# Substitutions in a nanobody directed at the TipAS antibiotic-recognition domain

The starting design is a 125-residue nanobody modelled against helices and loops of a TipAS antibiotic-recognition domain-containing protein. All structures and binding outcomes here are computed predictions, not assay results.

Target: MSTEERQFTPEEEEYIRGCWDRTITKLVELFDGKTATDDPRALDTLAEHHGWIMEYWPIDFDMYIELGRFYVAFPEPYARFEAFRTGLADYVAEIVEAYARERRPQ

Starting design: QVQLVESGGGSVQAGGSLRLSCAASGRTSGIPLMAWFRQAPGKERENVAVIVPLLGSTYYAESVKGRFTISRDNAKNTVYLQMNSLKPEDTAVYYCAAASKFSIRLTDAGLYDYWGQGTQVTVSS

The predicted pose of the binder on its target:
């Protein structure tokens, strides 16, 4: 199967979606612990998520930042964050922007 | 390169349904965004629906929300637009589009690098 015709298997898609679930769990823990949005632990959480999904979906840094912005700006994912904790979506939005500022490759 | 081919257009009376298909071929692995746009005579091309294929997340224009559904068949590398409760105002040429980059400006036609030829949908009263 050539890379031009490769489709993700159901197992690969589930892995990618599961990465997001693990990431949400960590973000909730950081939020509950009042961790600053530019703390290395918060930024590492995004870096870990990016590294995990790149196994199958090789998106670069800029595309990853846009994905983070999508999750915190669009109604469905925004509401999902808020269902975990009031204010979580805005907290994560600050982490995404701090990540964009502080972790951009040279 | 990515090639997109639409099918499923046609004529239908108001209240009817149609299902559009968009078959993708070429370098399709990891395409971050696919969308349907439409253009009615004398109007600008407008976004109808967007899908993020790997995540299954979708977006719909307000004018079609609740009536249209974008979906994907991963095995066939095909995106669909199920159009229910069609109205004369839905008459347009419908285009499938794909973007090589992810951006939150999902509804901006300028984001999309690849376009199909279009398929005509005509809804008569």
């Amino acid at each position: 199967m050539s890379t031009e015709e490769r489709q993700f298997t159901p197992e690969e898609e589930e892995y990618i979606r599961g990465c997001w679930d693990r990431t949400i769990t960590k973000l909730v823990e950081l939020f509950d612990g009042k961790t600053a949005t530019d703390d290395p632990r918060a930024l590492d959480t995004l870096a870990e998520h990016h590294g995990w999904i790149m196994e199958y979906w090789p998106i670069d840094f800029d595309m990853y930042i846009e994905l983070g912005r999508f999750y915190v700006a669009f109604p469905e994912p925004y509401a999902r964050f808020e269902a975990f904790r009031t204010g979580l979506a805005d907290y994560v939005a600050e982490i995404v922007e701090a990540y964009a500022r502080e972790r951009r490759p040279q | 390169q990515v090639q997109l081919v639409e099918s499923g257009g046609g004529s239908v009376q108001a209240g009817g349904s149609l299902r559009l298909s968009c078959a993708a071929s070429g370098r399709t692995s990891g395409i971050p965004l696919m969308a349907w746009f439409r253009q009615a005579p004398g109007k600008e091309r407008e976004n109808v629906a967007v899908i993020v294929p790997l995540l299954g997340s979708t977006y719909y224009a307000e004018s079609v929300k609740g009536r249209f559904t974008i979906s994907r068949d991963n095995a066939k590398n095909t995106v669909y637009l199920q159009m229910n409760s069609l109205k004369p105002e839905d008459t347009a040429v419908y285009y499938c589009a794909a973007a090589s980059k992810f951006s939150i400006r999902l509804t901006d036609a300028g984001l999309y690098d690849y376009w199909g030829q279009g398929t005509q949908v005509t809804v008569s009263s």

Numbering is sequential along each chain and follows no antibody scheme. In the binder's CDR3, Phe102, Ile104 and Leu106 cover the target from Met63 to Phe74. In CDR2, Leu54 and Leu55 meet target Trp57, which also hydrogen-bonds to the backbone of Gly30 in CDR1. Framework Arg72 forms a salt bridge with target Glu13. Each mutant is made from the best design so far, called the working design, and compared with it.

## 1. Pro32Lys

Pro32 in CDR1 rests against target Met63. Once lysine is introduced, predicted binding is essentially unaltered, and the substitution is not kept. Lys32 also reaches target Trp57 and Ile59 and hydrogen-bonds to the Pro58 backbone, but losing binder Gly30's hydrogen bond may offset this.

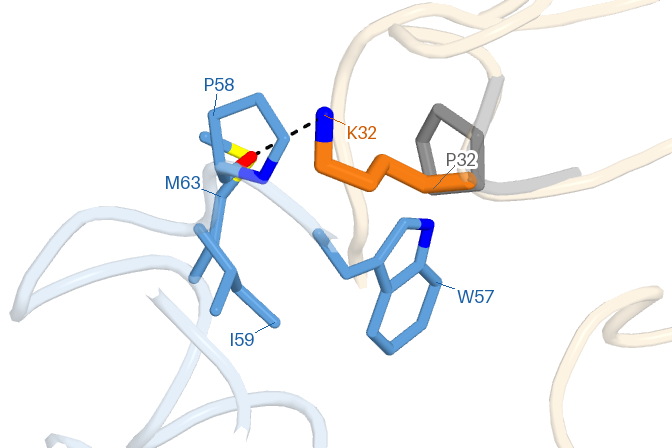
Pro32Lys, with the old side chain gray, the new one orange, and target Trp57, Pro58, Ile59 and Met63 blue. These views use one predicted model apiece and draw its polar contacts as dashes; some don't hold up in repeat predictions, and the text doesn't count them.

## 2. Gly26Phe

Gly26 in CDR1 grazes target Glu4 and Glu5. Phenylalanine here reduces the predicted affinity. No reliable pose emerges; the loop may need glycine's flexibility, or the ring may suit these acidic neighbours poorly.

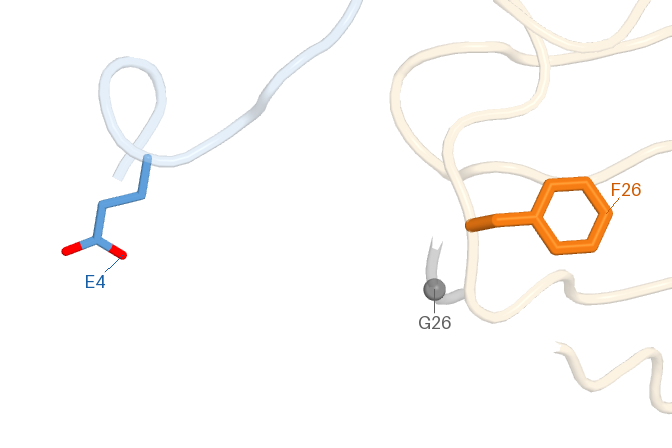
Gly26Phe beside target Glu4.

## 3. Ser29Asp, Gly30Lys, Leu55Glu and Phe102Tyr

Binder Ser29 skims target Glu4 and Arg6, Gly30 and Leu55 engage target Trp57, and Phe102 lies against the helix bearing target Phe70. Computed binding is far weaker than for the working design. The complex cannot be modelled with confidence. New charges near aromatic residues may be costly, but the four effects are not separated here.

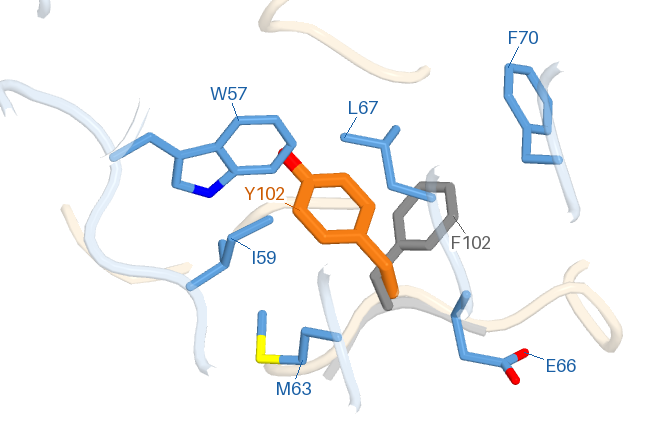
Phe102Tyr laid onto the earlier pose, among target residues including Trp57, Met63 and Phe70.

## 4. Ser103Arg

Ser103 in CDR3 makes slight contact with target Glu66. Arginine is predicted to be detrimental to binding. Although a salt bridge might seem possible, no dependable pose supports one, and the longer side chain may crowd the site.

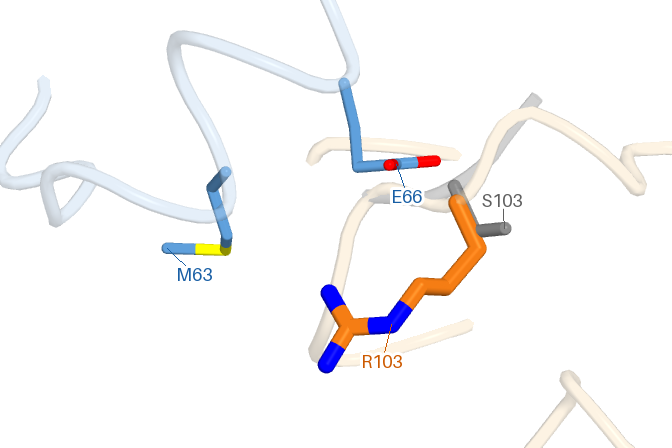
Ser103Arg near target Met63 and Glu66.

## 5. Phe102Pro

Phe102 in CDR3 nestles among target Met63, Glu66, Leu67 and Phe70. The proline mutant is modelled as a far worse binder than the working design. Its placement is uncertain, but removing the aromatic ring probably empties this site, and proline may also distort the loop.

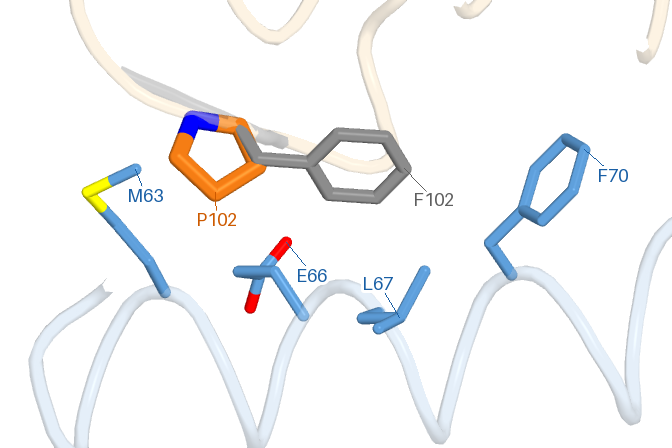
Phe102Pro laid onto the earlier pose, with target Met63, Glu66, Leu67 and Phe70.

## 6. Leu106Ile

Leu106 in CDR3 leans on target Phe70 and Phe74. Isoleucine makes little difference to predicted complex formation, so leucine stays. Ile106 touches the same rings, suggesting that this patch accepts either aliphatic shape.

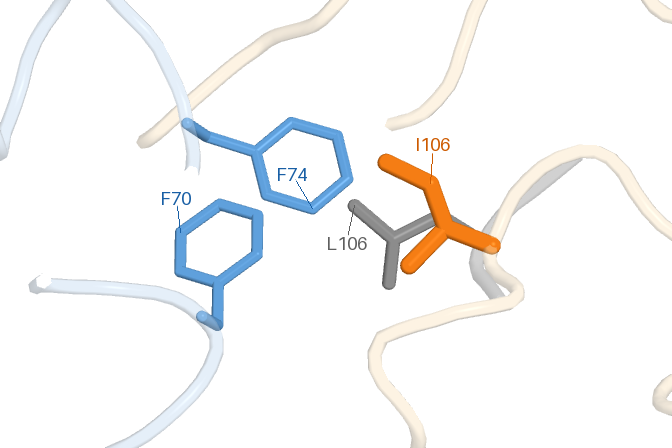
Leu106Ile with target Phe70 and Phe74.

## 7. Arg27Phe, Lys101Gly, Phe102Thr and Ser103Thr

Binder Arg27, Lys101 and Ser103 brush target Glu4, Met63 and Glu66 respectively, while Phe102 fills its helical site. With all four replaced, the computed interaction stays about as strong, and the mutant is set aside. The binder adopts a different pose, with Thr102 against target Arg69, Thr103 just reaching Ala73, and neither Phe27 nor Gly101 in steady contact. This result therefore does not show that threonine can fill the original site.

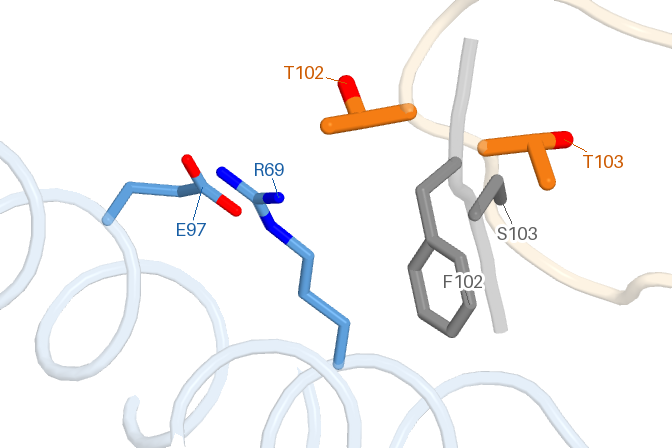
Phe102Thr and Ser103Thr with target Arg69 and Glu97, the old binder laid onto the new pose.

## 8. Gly26Phe, Leu54Gln, Leu55Gly and Leu106Pro

Binder Gly26 is peripheral, whereas Leu54 contacts target Phe8, Ile16 and Trp57, Leu55 contacts Trp57 and Tyr71, and Leu106 contacts Phe70 and Phe74. Together these substitutions severely compromise the expected affinity. No convincing pose remains. Lost hydrophobic packing is a plausible cause, though Gly26Phe is already unfavourable alone.

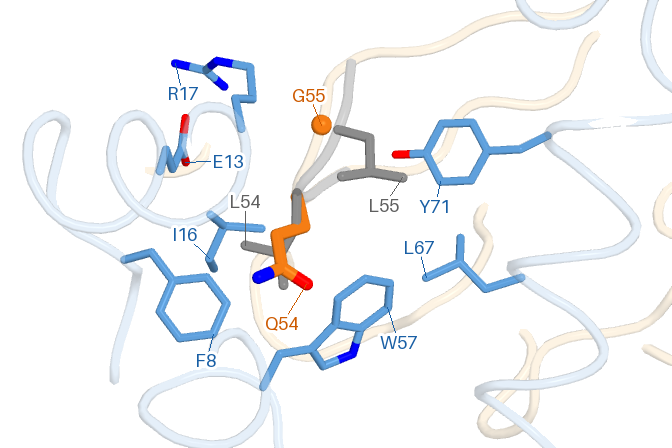
Leu54Gln and Leu55Gly laid onto the earlier pose, among target residues including Phe8, Ile16, Trp57 and Tyr71.

## 9. Phe102Val

Valine replaces the CDR3 ring that meets target Met63, Glu66, Leu67 and Phe70. Predicted binding strength falls far below that of the working design. The geometry is unresolved, but hydrophobicity alone seems insufficient: valine is probably too short to span the site.

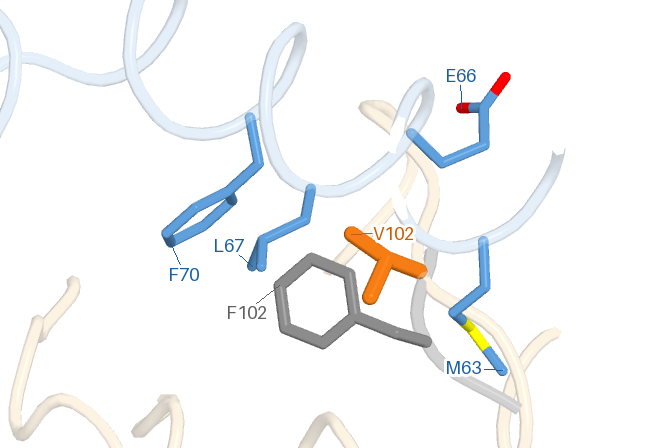
Phe102Val with target Met63, Glu66, Leu67 and Phe70.

## 10. Phe102Tyr

Tyrosine, now tested alone, adds a hydroxyl to the same ring beside target Leu67 and Phe70. In the model, it appears highly detrimental to binding. No trustworthy pose results; the hydroxyl may clash or be buried without a partner. This substitution could by itself account for the loss in mutant 3.

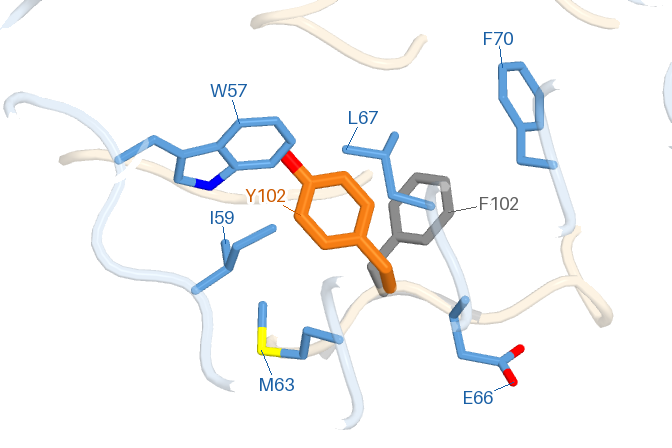
Phe102Tyr laid onto the earlier pose, with target Trp57, Ile59, Met63, Glu66, Leu67 and Phe70.

## 11. Gly26Leu, Arg27Asn, Ser29Gly and Tyr59Asp

The three CDR1 residues lightly touch the target around Glu4, and Tyr59 in CDR2 lies against target Phe74. This mutant is predicted to bind worse than the working design. Its orientation is unclear, and either an altered CDR1 shape or the lost aromatic contact could be responsible.

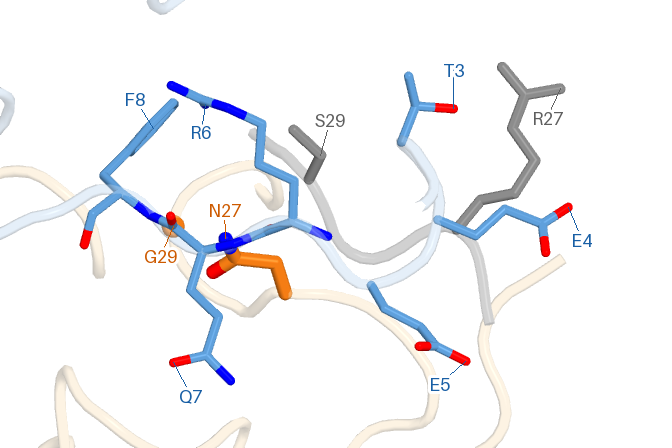
Arg27Asn and Ser29Gly laid onto the earlier pose, beside target Thr3 through Phe8.

## 12. Val52Asp

Val52 in CDR2 sits just within reach of target Trp57 and Phe70. The computed consequence of aspartate is a large loss of binding. No secure pose is found, but burying a carboxylate beside aromatic rings would likely carry a heavy desolvation cost. The starting sequence remains the working design.

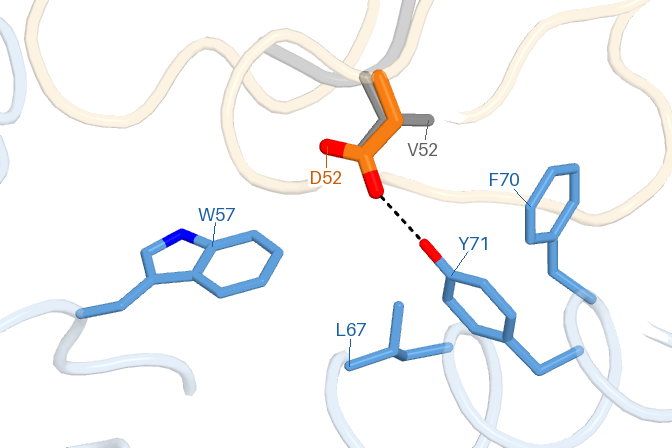
Val52Asp with target Trp57, Leu67, Phe70 and Tyr71.

## 13. Pro32Lys, Val52Ile, Leu54Phe and Leu55Phe

Binder Pro32 touches target Met63, while Val52, Leu54 and Leu55 face the aromatic surface around target Trp57. Once these substitutions are introduced, the predicted interaction strengthens greatly, and this mutant becomes the working design.

The pose shifts. Binder Ile52 meets target Phe70, Phe54 meets Phe8, Tyr56 and Trp57, and Phe55 meets Trp57, Leu67 and Tyr71. Lys32 repeats its contacts from mutant 1, and Phe102 now reaches target Trp57, while binder Gly30, Ser57 and Tyr59 lose their contacts. Larger hydrophobic side chains probably fill the surface better, although this mutant cannot apportion the credit.

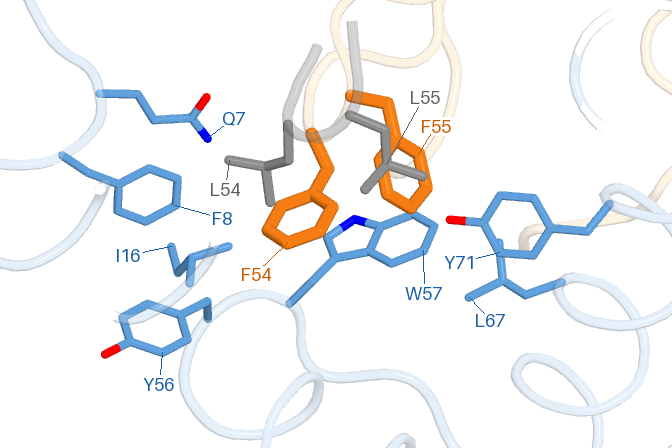
Leu54Phe and Leu55Phe among target residues including Phe8, Tyr56, Trp57, Leu67 and Tyr71.

## 14. Thr107Phe

Thr107 in CDR3 has no persistent contact with the target. Phenylalanine improves the predicted affinity and is carried into the working design. Phe107 makes no lasting contact either, but binder Tyr59 now settles against target Phe70 and Phe74. The effect may be indirect, and the contacts do not establish its cause.

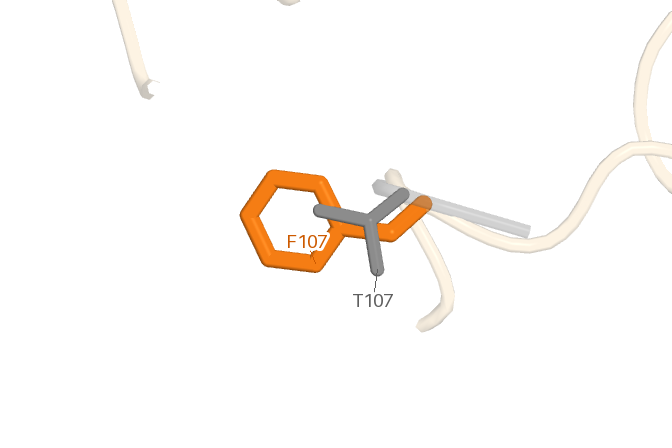
Thr107Phe, with no target residue close enough to draw.

## 15. Ala99Ser

Ala99 in CDR3 has no stable partner on the target. With serine, computed binding is roughly level with the working design, so alanine stays. Ser99 also remains out of steady contact, and new interactions between framework Asn74 and target Gln7 bring no evident benefit.

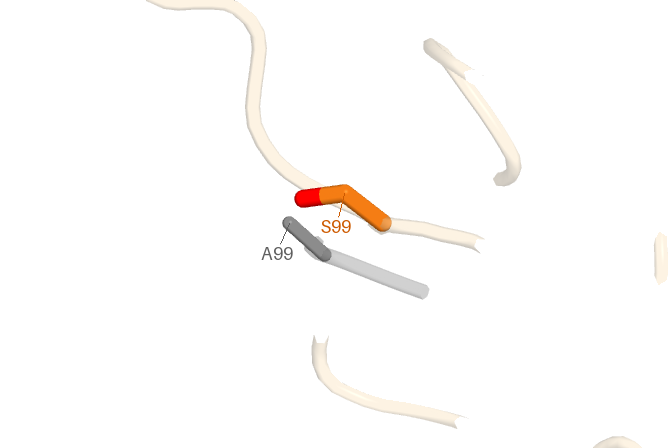
Ala99Ser, with no target residue near enough to show.

## 16. Phe54Leu

Binder Phe54 contacts target Phe8, Ile53, Tyr56 and Trp57, and its backbone hydrogen-bonds to Gln7. Restoring leucine is predicted to harm binding, so phenylalanine is retained. Leu54 keeps only target Phe8 and Trp57, while binder Lys32 loses Met63 and Phe55 loses Trp57. This reversal isolates a contribution from Phe54, whose broader ring probably also steadies neighbouring contacts.

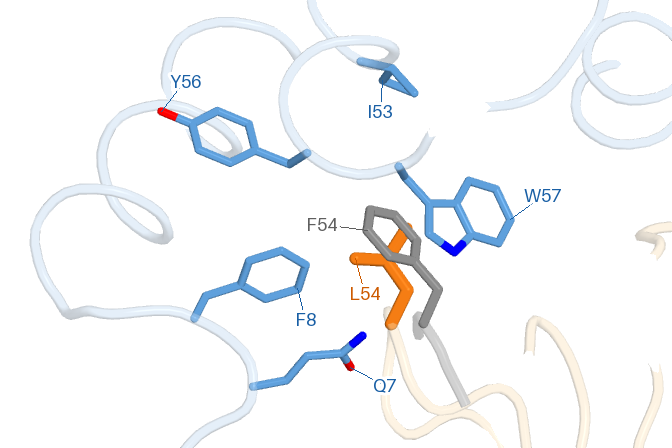
Phe54Leu with target Gln7, Phe8, Ile53, Tyr56 and Trp57.

## The final design and what the target favours

The best design is mutant 14, carrying Pro32Lys, Val52Ile, Leu54Phe, Leu55Phe and Thr107Phe. It is predicted to bind far better than the start, with a confidently modelled interface.

Final design: QVQLVESGGGSVQAGGSLRLSCAASGRTSGIKLMAWFRQAPGKERENVAVIIPFFGSTYYAESVKGRFTISRDNAKNTVYLQMNSLKPEDTAVYYCAAASKFSIRLFDAGLYDYWGQGTQVTVSS

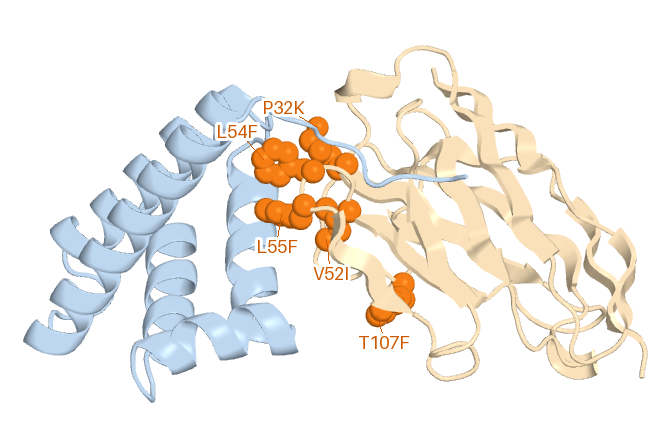
The final complex, with the target pale blue, the binder pale orange and the substituted side chains as orange spheres.

The predictions favour broad hydrophobic coverage of target Phe8, Trp57, Leu67, Phe70, Tyr71 and Phe74. In this pose, the clearest preferences are for phenylalanine at binder position 102, where proline, valine and tyrosine all fare far worse, and at position 54. Lys32, Ile52 and Phe55 extend the packing, though their benefit is seen only in combination. Binder Tyr59, Ile104 and an aliphatic residue at 106 cover the region around target Phe74, and Phe107 seems to help indirectly.

The predictions argue against a negative charge at binder position 52, arginine in place of Ser103 (which finally hydrogen-bonds to target Glu66), a bulky residue at 26, and stripping several hydrophobic side chains from the interface at once.